# Fitting a minibinder to a Streptomyces DUF6415 protein

The target is a DUF6415 family natural product biosynthesis protein from Streptomyces, possibly one domain of it: MLGDLAVRLCGHLARLADIAVATEAGQEDLEAERLVRRARAVCAQQASVAGVPSVGHLRRLAWAVNELLERLTVLGCLREAA

The starting design is a 74-residue minibinder: MSKSRDPYKVVKRLAKRLKKQGISPAILEALKELYIALVVAQSEDADLDEVFEEGEELYEELYEEYLEELEEEE

Here is the predicted structure of the unmutated complex.
Amino acid sequence: MLGDLAVRLCGHLARLADIAVATEAGQEDLEAERLVRRARAVCAQQASVAGVPSVGHLRRLAWAVNELLERLTVLGCLREAA
Amino acid sequence: MSKSRDPYKVVKRLAKRLKKQGISPAILEALKELYIALVVAQSEDADLDEVFEEGEELYEELYEEYLEELEEEE
């Protein structure tokens, strides 16, 4: 249950990262670039997790999703990614 | 500072900003998963079945709001 949640969060991070790098606004924004790198690093840590993820790991995943979503919203990247 | 920020309010704030931009159902799914993760991260003794059910209810609420925004764009 929690392991599936962590995997799904990584899937969301990967999707958001792809949107950020595919858009001109995201490509030009240094903070978005930094957040994409963090998201990929957290997902790399997830790939090495066996069994139930720690609460700390889930928090890092959730925070990464939250910050990336918020930044892309400010940049308007999500509007045209459909 | 406080770690008692309401995950529901966090997600609703994000959804409100995204609504101005016209969001996709895929993003609504991400918001649901974010809500669930934030609740679990705040309390290790949370009832997981109830938290996941709350997440699904939130998704349905956001989806209805998304449909309303599409109609208003006409």

The site is mostly helical. It includes the target's greasy L2, L5, A62, V65 and L69, and its polar or charged R8, H12, E70, T73 and R79. All structures and binding changes here are a model's predictions, not observations.

Each mutant is made from the template, the best design so far, and compared with it. Substitutions are always in the binder.

## 1. What do Q21K, E29P, L34R and I36A do?

The binder's Q21 hydrogen-bonds to the target's T73 backbone, E29 touches H12, L34 rests on A62, V65 and N66, and I36 meets L5. The result is a large predicted loss, with no reliable bound structure. Charge on a greasy patch and proline in a helix are both plausible causes.

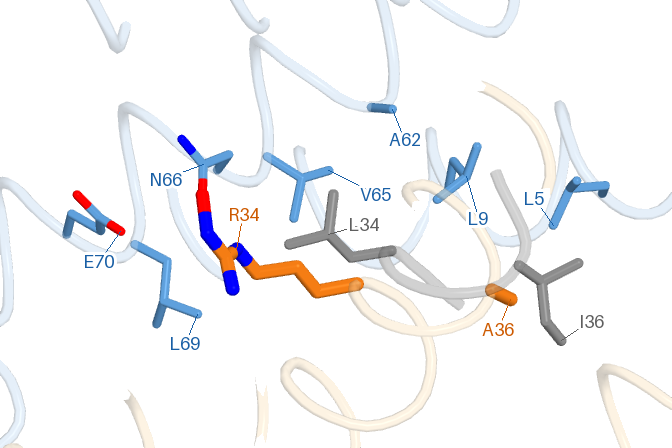
L34R and I36A near the target's L5, A62, V65 and N66, with old side chains gray, new ones orange and target residues blue. Dashes in these pictures mark polar contacts in a single prediction; the text counts only contacts that most of the models share.

## 2. How about Q21I, L34G, A41E and F52S?

Besides Q21 and L34, this replaces A41, against the target's R59, and F52, against its M1. Predicted binding falls sharply, and the model cannot settle on a complex. Glycine and serine remove two large hydrophobic side chains, which may explain it.

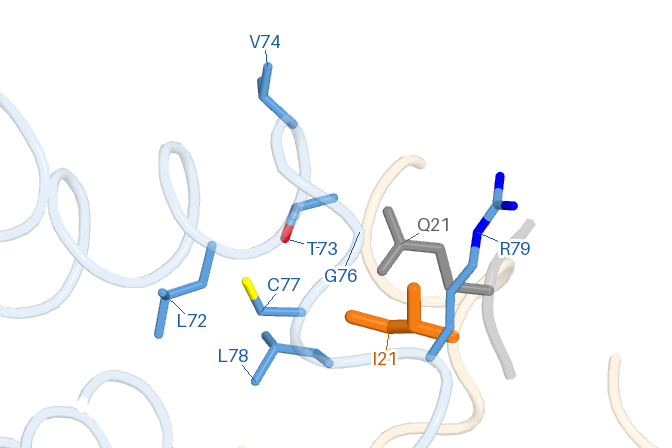
Q21I beside the target's T73 and R79.

## 3. Do I23M, E33D and E44P help?

I23 has no lasting contact, E33 lies against the target's L5, R8 and H12, and E44 touches V55. A predicted gain makes this mutant the template.

D33 adds a salt bridge to R8, a hydrogen bond to H12 and contact with L9. The shorter side chain seems to place its carboxylate better, though M23 (still without contacts) and P44 (still on V55) may contribute.

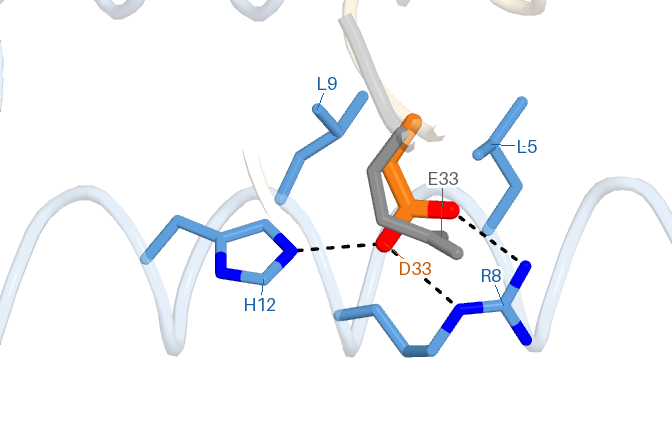
E33D among the target's L5, R8, L9 and H12.

## 4. What comes of R5E and Q21L?

The binder's R5 makes no steady contact, while Q21 now hydrogen-bonds to both T73 and R79 on the target. Predicted binding holds level, so the template stays. L21 keeps only its packing on T73, suggesting that those bonds are dispensable.

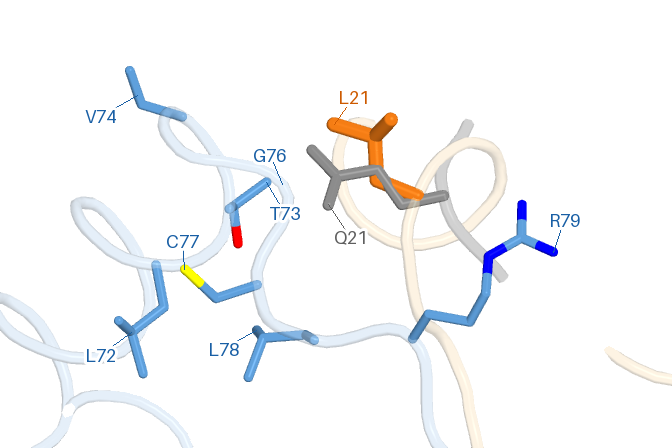
Q21L near the target's T73 and R79.

## 5. And K12R with Q21E?

K12 has no regular partner on the target, whereas Q21 has T73 and R79. Neither gain nor loss is predicted. E21 still touches T73 and bonds to R79 backbone to backbone, an interaction that needs no particular side chain.

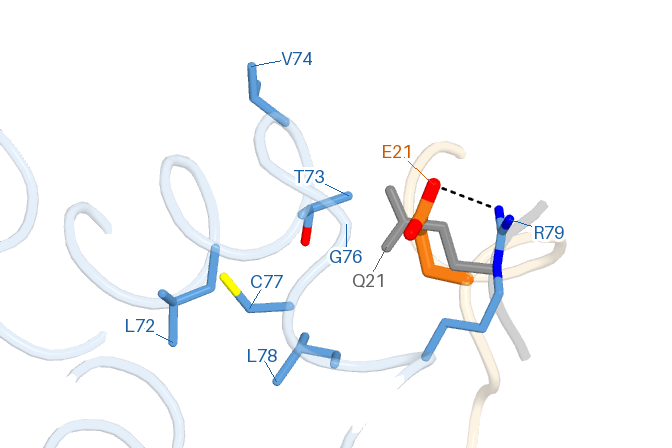
Q21E alongside the target's T73 and R79.

## 6. What follows from L14M, A30M, A37Q and L38A?

L14 touches the target's L69 and E70, A30 touches H12, and L38 touches A62. A37 only grazes the surface. The prediction is essentially unchanged.

M30 extends to R15 and L16, and Q37 to L58, R59 and A62, while M14 loses E70 and A38 loses contact. These changes may cancel.

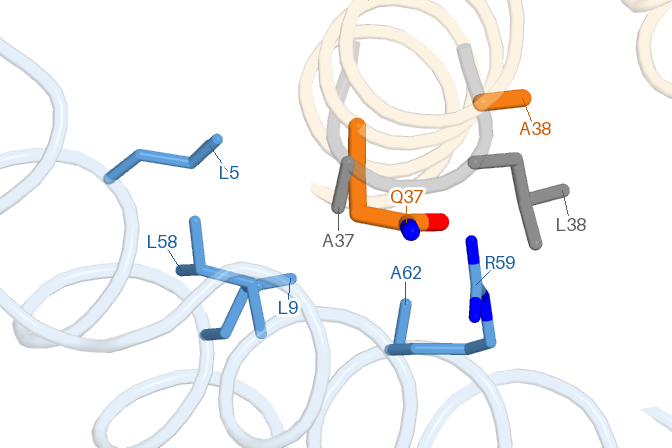
A37Q and L38A by the target's L58, R59 and A62.

## 7. How do R17K, D33V and F52M fare?

R17 pairs with the target's E70, D33 bonds to R8 and H12, and F52 covers M1, L2 and L5. This is a predicted loss. K17 preserves its salt bridge, so the likelier causes are V33, which cannot make aspartate's polar bonds, and M52, which loses its contacts.

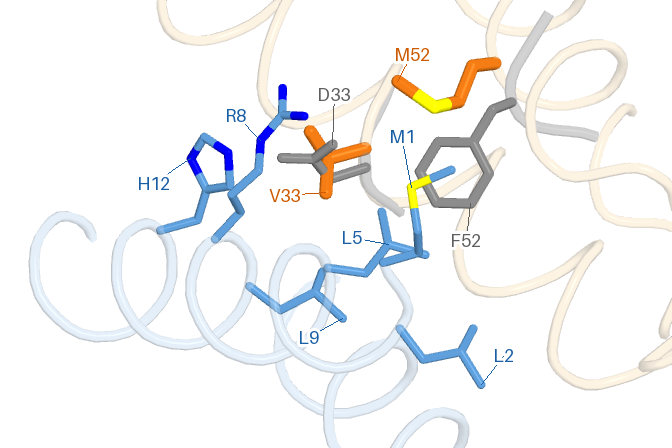
D33V and F52M with the target's M1, L2, L5, R8 and H12.

## 8. What about D33Y, L38P and F52Y?

The binder's D33 and F52 work along the target's first helix, and L38 sits on A62. The model predicts a large loss and finds no trustworthy placement. Tyrosine at 33 removes the charge that pairs with R8, and proline probably disrupts the binder's second helix.

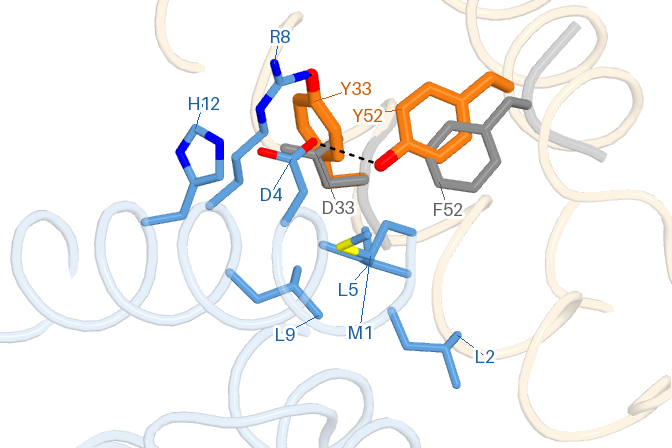
D33Y and F52Y near the target's M1, L5, R8 and H12.

## 9. Do L18F, A26E, V40I and F52L matter?

L18 touches the target's T73 and L78, A26 brushes H12 and R15, V40 meets L2, and F52 covers M1, L2 and L5. Predicted binding stays about the same. F18 gains L69, E26 settles on R15 and I40 adds L58, perhaps offsetting L52's loss of contact.

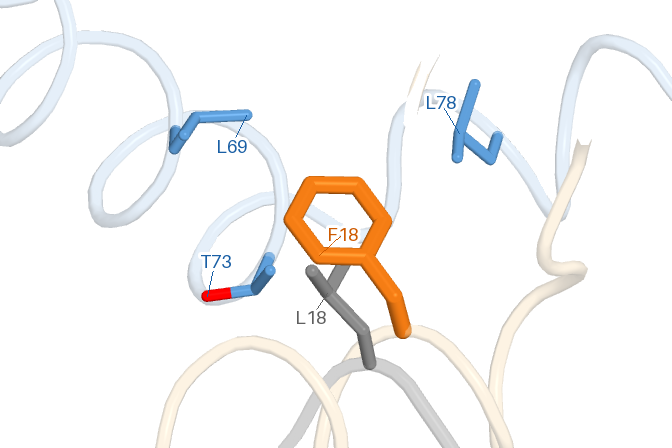
L18F facing the target's L69, T73 and L78.

## 10. Where do D33I, L34R and L48D lead?

D33 holds the target's R8 and H12, L34 its patch around V65, and L48 its M1 and L2. They lead to a large predicted loss, without a dependable complex. The chemistry looks mismatched throughout: a hydrophobic group faces polar partners, and two charges face greasy ones.

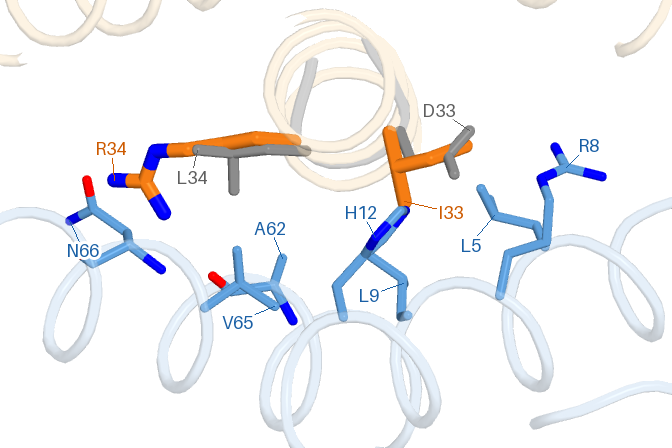
D33I and L34R, laid onto the earlier design's pose, by the target's R8, H12, A62 and V65.

## 11. What happens with Q21E, A37Y and A41Y?

Q21 bonds to the target's T73 and R79, A37 skims L5, L9, L58 and A62, and A41 touches R59. A large loss is predicted.

Y37 reaches L58, R59 and A62, but Y41 makes no steady contact, and the binder's L14, L38 and P44 each lose a partner. Since Q21E was tolerated in mutant 5, the tyrosines may be wedging the proteins apart.

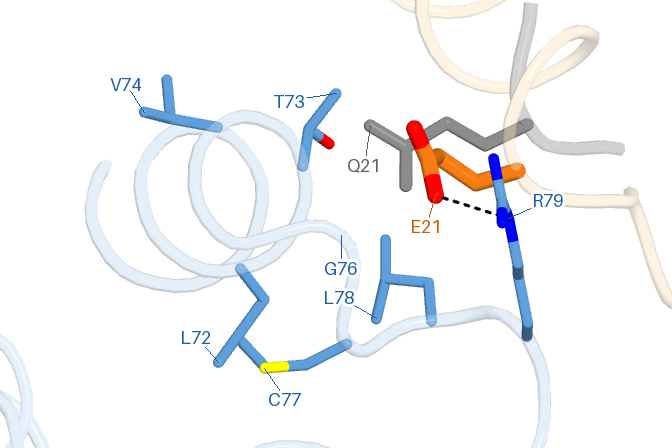
Q21E near the target's T73, G76, L78 and R79.

## 12. How do L14Q, D33T and A37V compare?

L14 rests on the target's L69 and E70, D33 bonds to R8 and H12, and A37 makes only glancing contact. The mutant shows a predicted loss.

Q14 gains hydrogen bonds to N66, and V37 packs against L5, L9, L58 and A62. T33 keeps the H12 bond but lacks the R8 salt bridge, which, with packing lost elsewhere, may outweigh those additions.

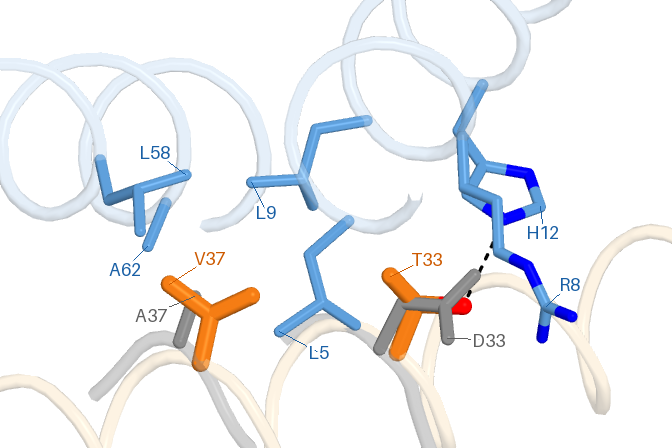
D33T and A37V among the target's L5, R8, H12, L58 and A62.

## 13. What do R17Y and L18K change?

R17 forms a salt bridge with the target's E70, and L18 touches T73 and L78. The predicted effect is neutral. Y17 lies on E70 and T73, while K18 keeps leucine's contacts, adds L69 and hydrogen-bonds to T73. These may compensate for the missing bridge.

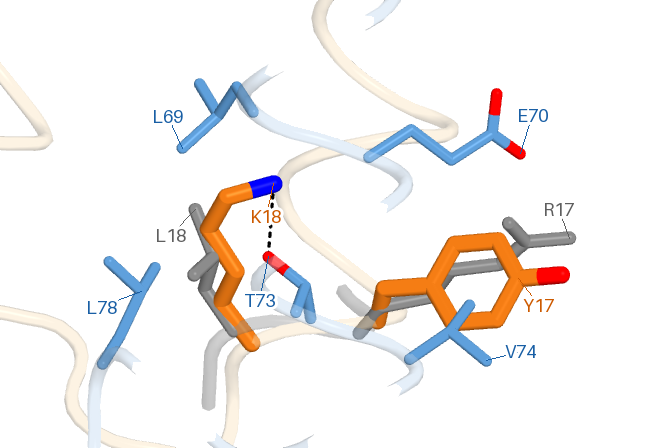
R17Y and L18K beside the target's L69, E70, T73 and L78.

## 14. What is the effect of D6E, V10I, Q21E and E74Q?

The binder's D6 and E74 lack steady contacts, V10 grazes the target's N66, and Q21 bonds to T73 and R79. Together the substitutions give a predicted gain and become part of the template.

E21 forms a salt bridge with R79, and the other three add no contacts. Yet Q21E made no such bridge in mutants 5 or 11, so it cannot take sole credit.

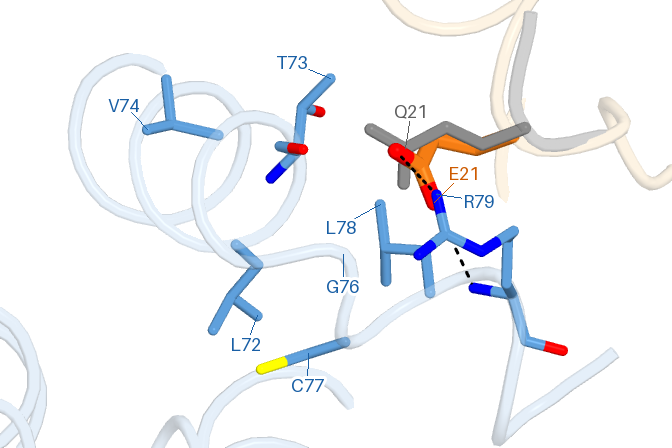
Q21E with the target's T73, L78 and R79.

## 15. What about K12R and E21R?

K12 still has no steady partner, and E21 pairs with the target's R79. The model predicts a gain, and both substitutions are carried forward.

R21 trades the salt bridge for packing on T73 and a backbone bond to R79. The binder's I27 now meets L69 and L78, and R17 packs against E70. A better overall fit may be responsible, although neither substitution is tested alone.

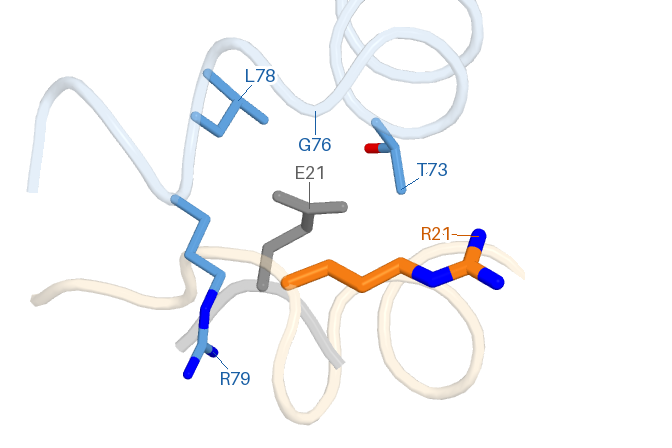
E21R next to the target's T73, L78 and R79.

## 16. How do R17Y, L34H and A41W turn out?

R17 pairs with the target's E70, L34 covers A62, V65 and N66, and A41 touches R59. The predicted loss is large, and no convincing complex emerges. R17Y was tolerated in mutant 13, so suspicion falls on polar histidine at 34 and bulky tryptophan at 41.

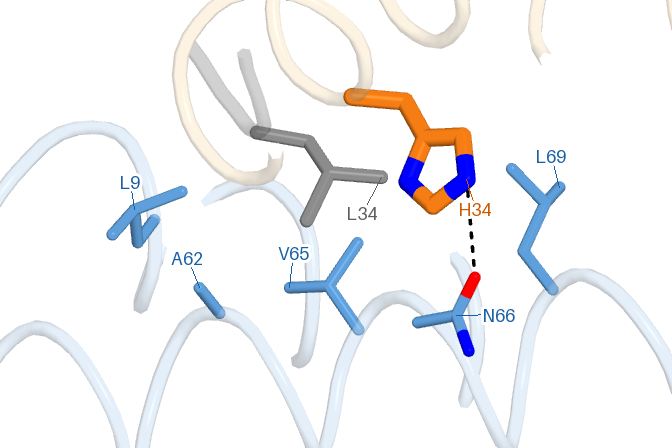
L34H facing the target's A62, V65 and N66.

## 17. What do I10V, R21Q, M23I and S43G bring?

I10 grazes the target's N66, R21 contacts T73 and R79, and M23 and S43 have no steady partners. They bring a predicted loss. Q21 regains its bond to the T73 backbone, but the binder's R17, I27 and P44 lose packing on E70, L78 and V55. Altered loops may shift the fit, though the contacts single out no cause.

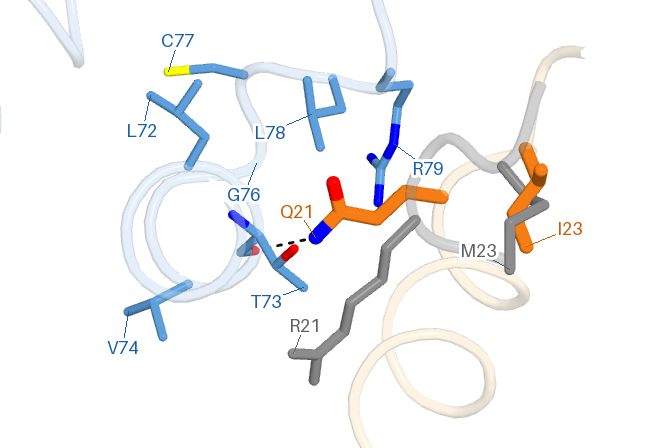
R21Q and M23I near the target's T73, L78 and R79.

## What does this target want?

The best design is mutant 15, a large predicted gain over the start: MSKSREPYKIVRRLAKRLKKRGMSPAILEALKDLYIALVVAQSPDADLDEVFEEGEELYEELYEEYLEELEEEQ

It carries D6E, V10I, K12R, Q21R, I23M, E33D, E44P and E74Q.

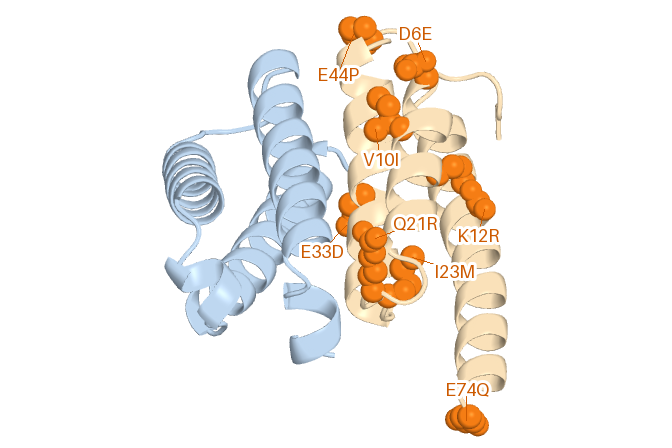
The final complex, with the target pale blue, the binder pale orange and side chains that differ from the start as orange spheres.

The predictions favor aspartate at binder position 33, bonding to the target's R8 and H12, beside leucine at 34 on A62, V65 and N66. They also favor a small residue at 41, against R59. Every mutant that replaces D33, L34 or A41 shows a predicted loss, although each carries other substitutions too.

Hydrophobic I36, V40, L48 and F52 cover the target's M1, L2 and L5, while I27 meets L69 and L78. The binder's R17 pairs with E70, but positions 17, 18 and 21 accept varied chemistry. The best design has arginine at 21, packed on T73 with its backbone bonded to R79.

The predictions argue against charged or polar groups at 34, aromatic bulk at 41, losing the carboxylate at 33, and proline within the second helix.